# Replacements in a minibinder against a DUF1232 domain-containing protein

The target is a DUF1232 domain-containing protein from Bacteroidales.

Target sequence: MKRNHLQKRRQPARKGFVDKLPTTLADISYYASYYQENALVNKVLKYCRLIGRFGTGQVLTLYYMLQAGEITMKEKLLLAGALGYFLLPFDLIPDIALPLIGFTDDLAVTSIVLRILHRRITPAIREKARLRAATIFED

Starting binder, the first baseline: SFAAEIEKLEKRSIEISKTLDLKEAKKLMKDFKKLKKKVSKNAEEASIEEIRALILLLADILKLLELAKEKSENNQ

This is the structural model for those sequences.
Amino acid sequence: MKRNHLQKRRQPARKGFVDKLPTTLADISYYASYYQENALVNKVLKYCRLIGRFGTGQVLTLYYMLQAGEITMKEKLLLAGALGYFLLPFDLIPDIALPLIGFTDDLAVTSIVLRILHRRITPAIREKARLRAATIFED
Amino acid sequence: SFAAEIEKLEKRSIEISKTLDLKEAKKLMKDFKKLKKKVSKNAEEASIEEIRALILLLADILKLLELAKEKSENNQ
């Protein structure tokens, strides 16, 4: 009953963050059920200043990797899992996010999956992510 | 400070990447989980740099496990 665990207040934020780091690919893939494309777009646009241009680029890279063909189901679940983890509410991290600039708890799993699937990042994917991030941060 | 403990596991990760021995990769993950628990228990003493290193080490170990599993499965 995961909702019961989420209902309890977590203190302190840094301890909760380290405890919740997934240590198996199955744990990451578990969050694939939370992934929805419109929710991702909404969260990126709403929180782009908090996660920054680098973090936004990481999320968009995962998104474009998921949209590209030629990935296995295992890789698809990993990508969707990282994005689903990113969609968890920020209300769990207000104190820790600032000291971990570039590494909010939502971005830790995106960084993990990008490192694991580095060989799947094509120049086309990098360029799509770069251009979209530039548009989002265009002033 | 957790820097020395993280560095020891990072060095083991590099050595295992050369052999992709599945048994060694599984042991490294077991030792990482012990370190993760220790860091979590003393989270206020961990620097930002140590937390970042821990996350990147986790990613490296997960990659090692996948590569080692593939190698083991191909060899039967």

All structures and binding effects here are model predictions, not experimental findings.

## Trial 1: Ala43→Pro and Arg52→His

How do Ala43→Pro and Arg52→His affect this binder compared with the baseline?

Prediction: The variant probably outperforms the baseline. In the binder's loop, Pro43 rests against target Arg14 and Lys15, as alanine does. In helix 3, His52 keeps arginine's contact with target Phe103 and adds Ile101. Proline may stiffen the loop, and histidine may suit these nonpolar neighbours better, but neither can be credited separately. Both replacements enter the baseline.

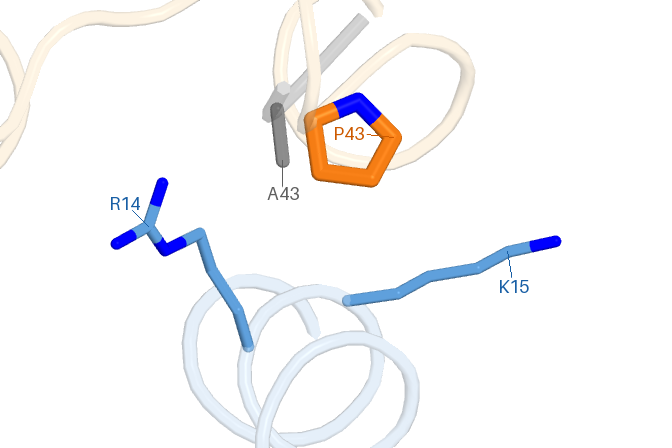
Ala43→Pro beside target Arg14 and Lys15, with the old side chain gray, the new one orange and target residues blue. Throughout, dashed lines are the polar contacts of just the one model drawn; some don't hold up in repeat predictions, and the text doesn't count them.

## Trial 2: Leu56→Glu

Can you tell whether Leu56→Glu improves the binder's affinity for the target?

Prediction: No, affinity is expected to drop sharply. Leu56, in helix 3, lies against target Arg115, whereas the glutamate variant cannot be placed reliably on the target. Although an acid could pair with arginine, nonpolar contact along the arginine's stem seems more valuable here. Leucine stays.

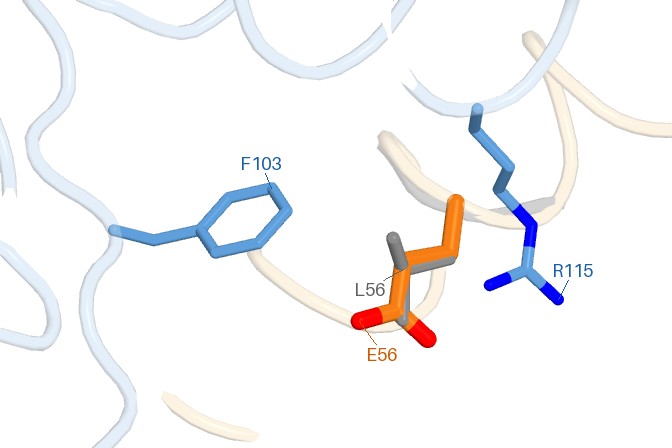
Leu56→Glu laid onto the baseline pose, with target Phe103 and Arg115.

## Trial 3: Leu54→Lys and Glu66→Gly

Do Leu54→Lys and Glu66→Gly bring about stronger binding than the baseline's?

Prediction: No, modelled binding weakens greatly, and no dependable complex emerges. In the baseline's helix 3, Leu54 only grazes target Val18, while Glu66 touches target Leu25 and forms a salt bridge with Lys74. Glycine removes that charge pair and tends to loosen helices, and lysine puts a charge at a nonpolar position. Either could be responsible, and neither is kept.

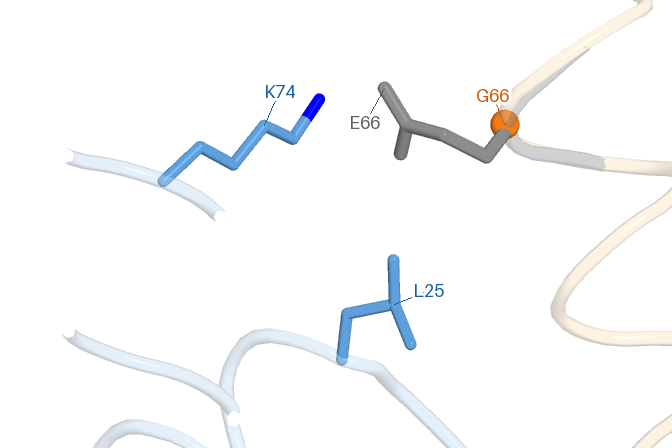
Glu66→Gly laid onto the baseline pose, with target Leu25 and Lys74.

## Trial 4: Asp60→Ser

Does Asp60→Ser impair binding to the target?

Prediction: Yes, binding is predicted to be severely impaired. Asp60, in the binder's helix 3, forms a salt bridge with target Arg115. Neutral serine cannot supply that attraction, which plausibly explains why the variant has no convincing bound arrangement. The baseline retains aspartate.

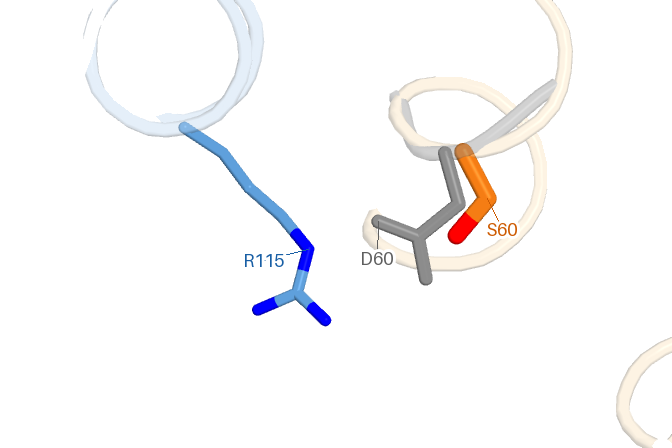
Asp60→Ser laid onto the baseline pose, with target Arg115.

## Trial 5: Met29→Leu

How does the binder with Met29→Leu compare with the baseline?

Prediction: It probably falls far short. Met29, in helix 2, merely brushes target Thr23, yet with leucine the binder's placement becomes uncertain. So faint a contact does not explain the loss, though branched leucine might fit differently among the binder's own helices. Methionine remains.

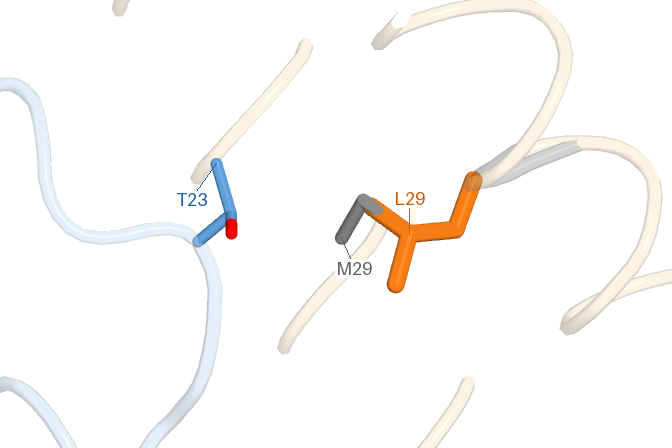
Met29→Leu laid onto the baseline pose, with target Thr23.

## Trial 6: Lys33→Arg

Would you expect Lys33→Arg to improve the binder's affinity?

Prediction: No, computed affinity falls steeply. Lys33, in helix 2, makes only glancing contact with target Thr23, and the arginine variant yields no trustworthy complex. The positive charge is preserved, and the contacts leave the result unexplained. The baseline is unchanged.

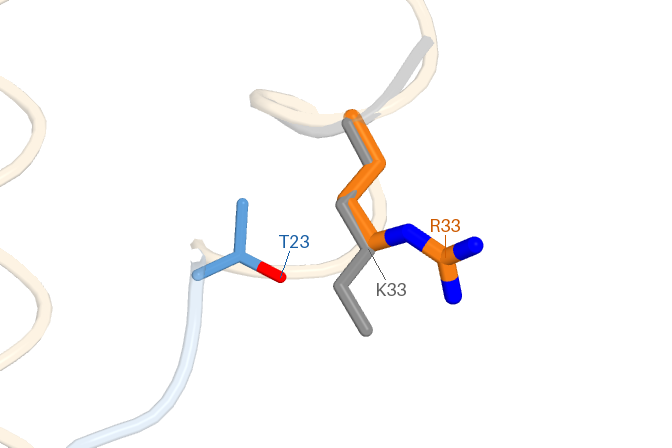
Lys33→Arg laid onto the baseline pose, with target Thr23.

## Trial 7: Lys36→Tyr

Does Lys36→Tyr produce stronger binding than the baseline's?

Prediction: No, much weaker binding is expected. From the binder's helix 2, Lys36 hydrogen-bonds to the backbone of target Val18 and Asp19 and also lies against Leu21 and Thr23. With tyrosine, no reliable binding mode appears. A rigid, bulky ring probably cannot reach those backbone oxygens as lysine's flexible chain and amino group do. Lysine stays.

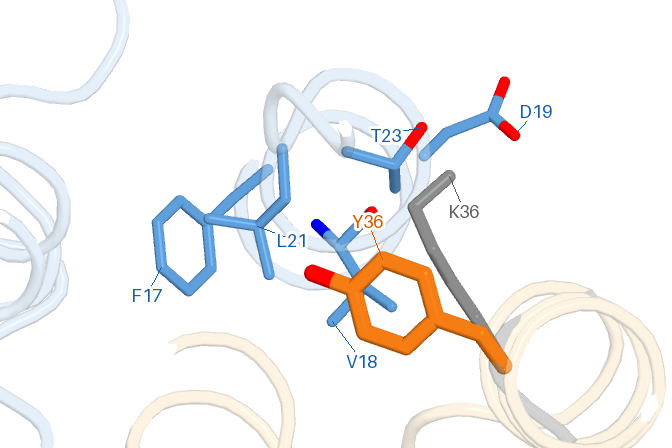
Lys36→Tyr laid onto the baseline pose, with target Val18, Asp19, Leu21 and Thr23.

## Trial 8: Ala46→Gly and Asp60→Glu

Do Ala46→Gly and Asp60→Glu impair binding?

Prediction: Yes, modelled binding suffers heavily, leaving the bound arrangement unresolved. In the baseline, loop residue Ala46 lightly touches target Arg14, and Asp60 in helix 3 pairs with target Arg115. Glycine may make the loop too mobile, or the longer glutamate may misplace its charge. The trial cannot separate these possibilities, and both replacements are dropped.

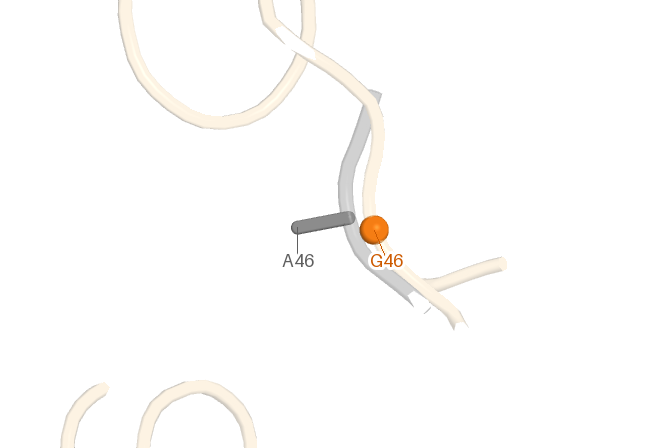
Ala46→Gly laid onto the baseline pose, with no target residue close enough to draw.

## Trial 9: Leu62→Thr

How does Leu62→Thr affect the binder relative to the baseline?

Prediction: The variant probably underperforms by a wide margin. Leu62, in helix 3, nestles against target Thr24, Leu25 and Ile116, while the threonine variant finds no dependable fit. Threonine is shorter, more polar and less suited to helices, so it likely covers this largely nonpolar patch poorly. Leucine is retained.

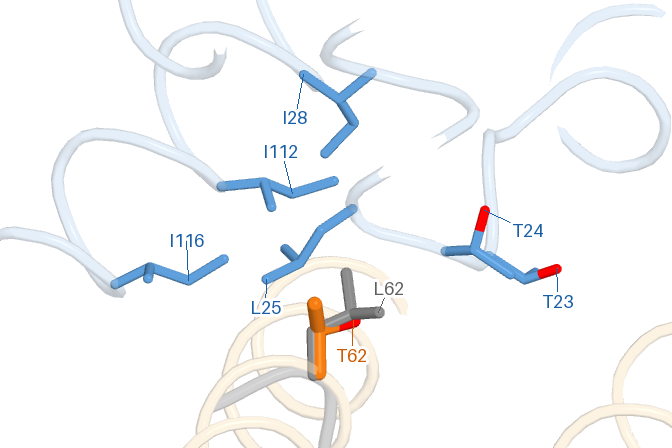
Leu62→Thr laid onto the baseline pose, with target residues including Thr24, Leu25 and Ile116.

## Trial 10: Leu56→Met

Can you tell whether Leu56→Met improves the binder's affinity?

Prediction: Yes, predicted affinity improves greatly. Met56 keeps leucine's contact with target Arg115 and also reaches Ser111. Elsewhere in helix 3, binder Glu49 gains contact with target Leu98, and binder Ile51 with target Ile96. The longer, flexible, still nonpolar side chain may let the helix settle more snugly. Met56 joins the baseline.

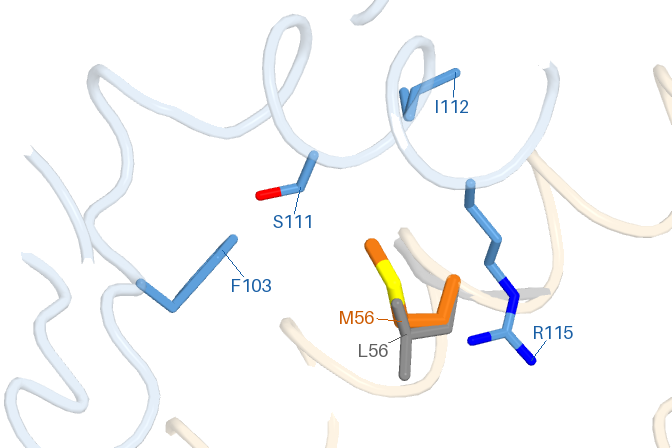
Leu56→Met with target Phe103, Ser111, Ile112 and Arg115.

## Trial 11: Leu54→Phe

Does Leu54→Phe bring about stronger binding than the baseline's?

Prediction: No, computed binding is far weaker. Leu54 in helix 3 skims target Val18, whereas phenylalanine holds no consistent target contact. The binder shifts: its Lys36 loses the hydrogen bond to target Val18, and its Glu49 and His52 leave target Leu98. The larger ring may disturb how the helices sit, affecting contacts well beyond itself. Leucine stays.

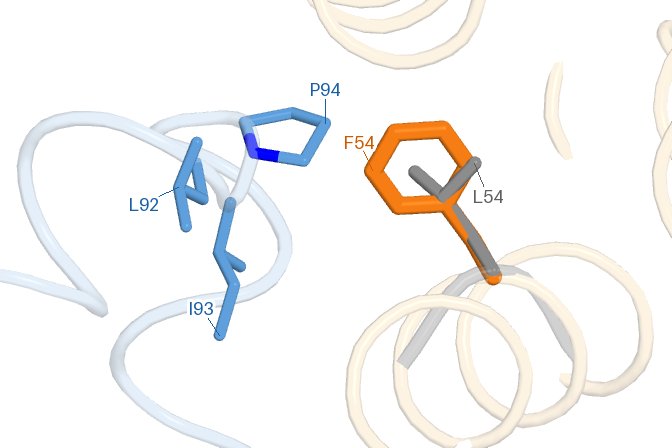
Leu54→Phe with the old binder laid onto the new pose, showing target Leu92, Ile93 and Pro94.

## Trial 12: Ser72→Glu

Does Ser72→Glu impair binding to the target?

Prediction: No, binding is expected to stay about the same. Position 72 lies toward the end of the binder's helix 3, where neither side chain makes lasting contact with the target. The added charge is presumably too remote to matter. The baseline keeps serine.

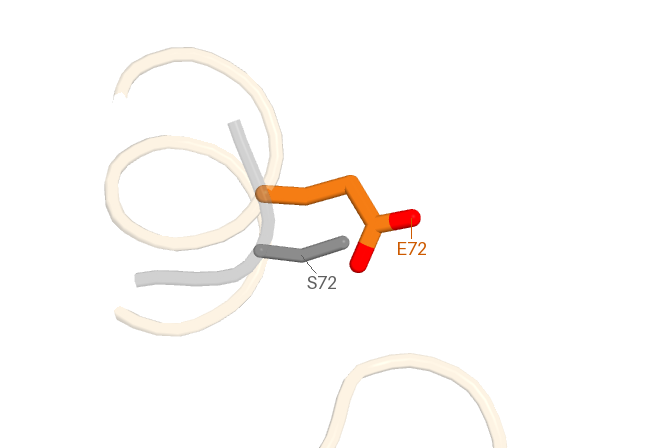
Ser72→Glu, with no target residue close enough to draw.

## Trial 13: Ile48→Pro

How does the binder with Ile48→Pro compare with the baseline?

Prediction: It probably does better. Ile48 touches target Ile96 and Leu98, while proline touches only Leu98, so added contact is not the explanation. The position lies at the start of helix 3, where proline is often well tolerated and may help fix the backbone's shape. Pro48 is carried forward.

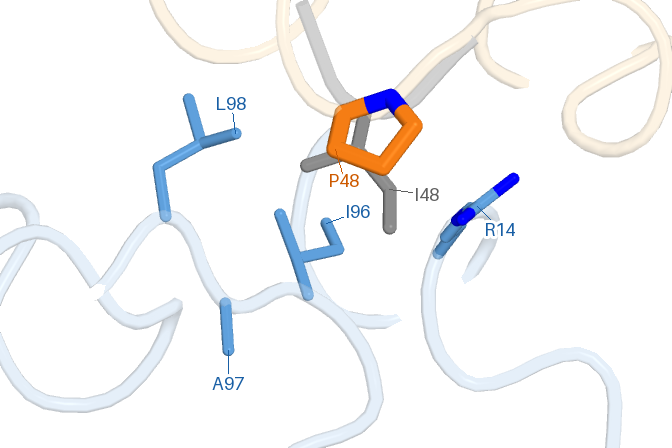
Ile48→Pro with target Arg14, Ile96, Ala97 and Leu98.

## Trial 14: Leu62→Met

Would you expect Leu62→Met to improve the binder's affinity?

Prediction: No, modelled affinity is roughly steady. From helix 3, methionine retains leucine's contacts with target Thr24, Leu25 and Ile116 and adds Thr23, Ile28 and Ile112. Taken with the threonine result, this suggests that a sizeable nonpolar side chain matters, while extra reach adds little. Leucine remains in the baseline.

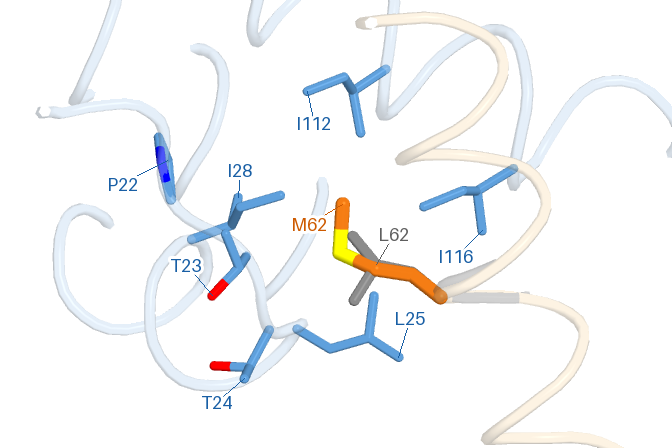
Leu62→Met with target Thr23, Thr24, Leu25, Ile28, Ile112 and Ile116.

## Trial 15: Met56→Asp

Does Met56→Asp produce stronger binding than the baseline's?

Prediction: No, binding is predicted to weaken. Aspartate stays against target Arg115 and forms a salt bridge with it, but gives up methionine's contact with Ser111. Binder Lys33 and Lys36 gain contacts with target Thr23 and Leu21, respectively. However, Lys36 loses its hydrogen bond to target Val18, and binder Pro48 and Glu49 part from target Leu98. As with glutamate, an acid seems a poor exchange for nonpolar bulk at this point on helix 3. Methionine stays.

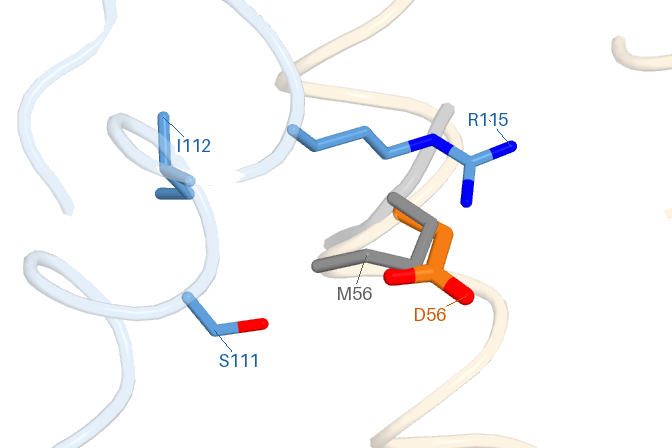
Met56→Asp with target Ser111, Ile112 and Arg115.

## Trial 16: Pro48→Asn

Does Pro48→Asn impair binding to the target?

Prediction: Yes, computed binding is impaired. At the start of helix 3, asparagine trades proline's contact with target Leu98 for a hydrogen bond to Arg14. Binder Glu49 and His52 also lose Leu98. Binder Ser40 gains contact with target Val18 and swaps its hydrogen bond to the Asp19 backbone for another to the same residue. These gains apparently do not repay the loss of Leu98 packing or of proline's rigidity. Proline is retained.

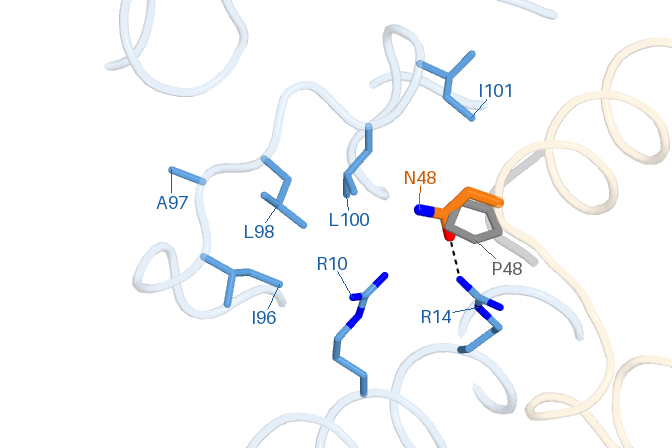
Pro48→Asn with target residues including Arg14, Ile96 and Leu98.

## Trial 17: Ile55→Leu

How does Ile55→Leu affect the binder relative to the baseline?

Prediction: The variant probably matches the baseline. Either side chain projects from helix 3 into a hydrophobic pocket formed by target Phe17, Leu21, Phe103, Ala108 and Ile112. Binder Asp60 loses its packing against target Arg115, with no clear net cost. The pocket appears to accept different branching at equal size. Isoleucine stays.

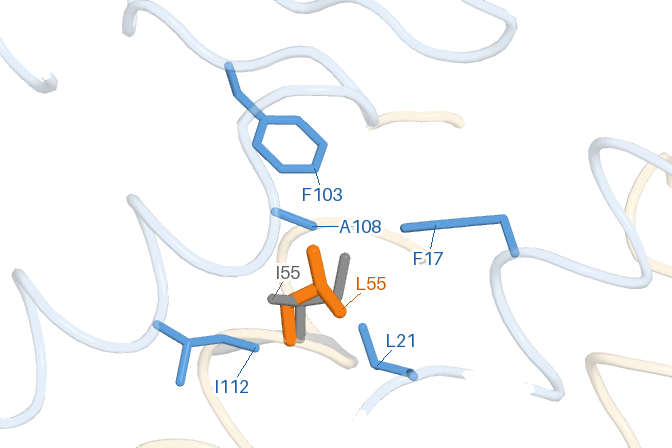
Ile55→Leu with target Phe17, Leu21, Phe103, Ala108 and Ile112.

## Trial 18: Ile55→Val and Ala59→Leu

Can you tell whether Ile55→Val and Ala59→Leu improve the binder's affinity?

Prediction: No, expected affinity drops greatly, and no credible complex is found. In the baseline's helix 3, Ile55 occupies the hydrophobic pocket and Ala59 sits against target Ile112 and Arg115. Valine may underfill the pocket, or leucine may crowd a space suited to alanine, but their effects cannot be separated. Neither is adopted.

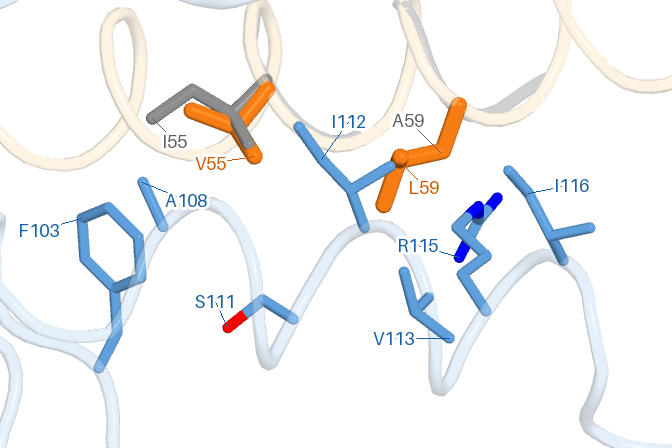
Ile55→Val and Ala59→Leu laid onto the baseline pose, with target Phe103, Ala108, Ile112 and Arg115.

## The design with Ala43→Pro, Ile48→Pro, Arg52→His and Leu56→Met

The best design of the series combines the replacements from trials 1, 10 and 13. It is predicted to bind far better than the starting binder, and its interface is modelled with confidence.

Final sequence: SFAAEIEKLEKRSIEISKTLDLKEAKKLMKDFKKLKKKVSKNPEEASPEEIHALIMLLADILKLLELAKEKSENNQ

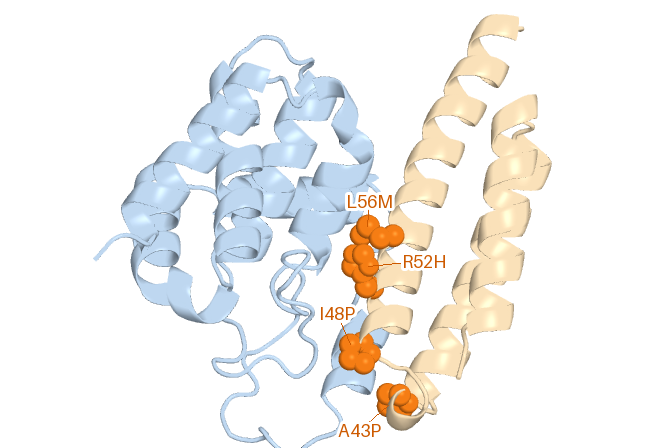
The whole final complex, with the target pale blue, the binder pale orange and side chains that differ from the start as orange spheres.

## What this target wants from a binder

The predictions favor a largely nonpolar face on the binder's helix 3. They support isoleucine or leucine at 55 for the pocket around target Phe17 and Phe103, methionine at 56 against target Ser111 and Arg115, and leucine or methionine at 62 against target Leu25 and Ile116. They also favor binder Pro48 beside target Leu98, and binder Pro43 and His52, tested only as a pair.

Around this face, they favor keeping binder Lys36 for the backbone of target Val18 and Asp19, and binder Asp60 for target Arg115. The binder's small Ala59 and its Glu66, which pairs with target Lys74, also seem worth keeping, though neither is tested alone.

The predictions argue against acids at 56, serine at 60, threonine at 62, asparagine at 48, tyrosine at 36 and phenylalanine at 54. Even mild replacements at binder Met29 and Lys33 fare badly, so a faint contact does not make a position safe to change, just as a new salt bridge or hydrogen bond does not ensure stronger predicted binding.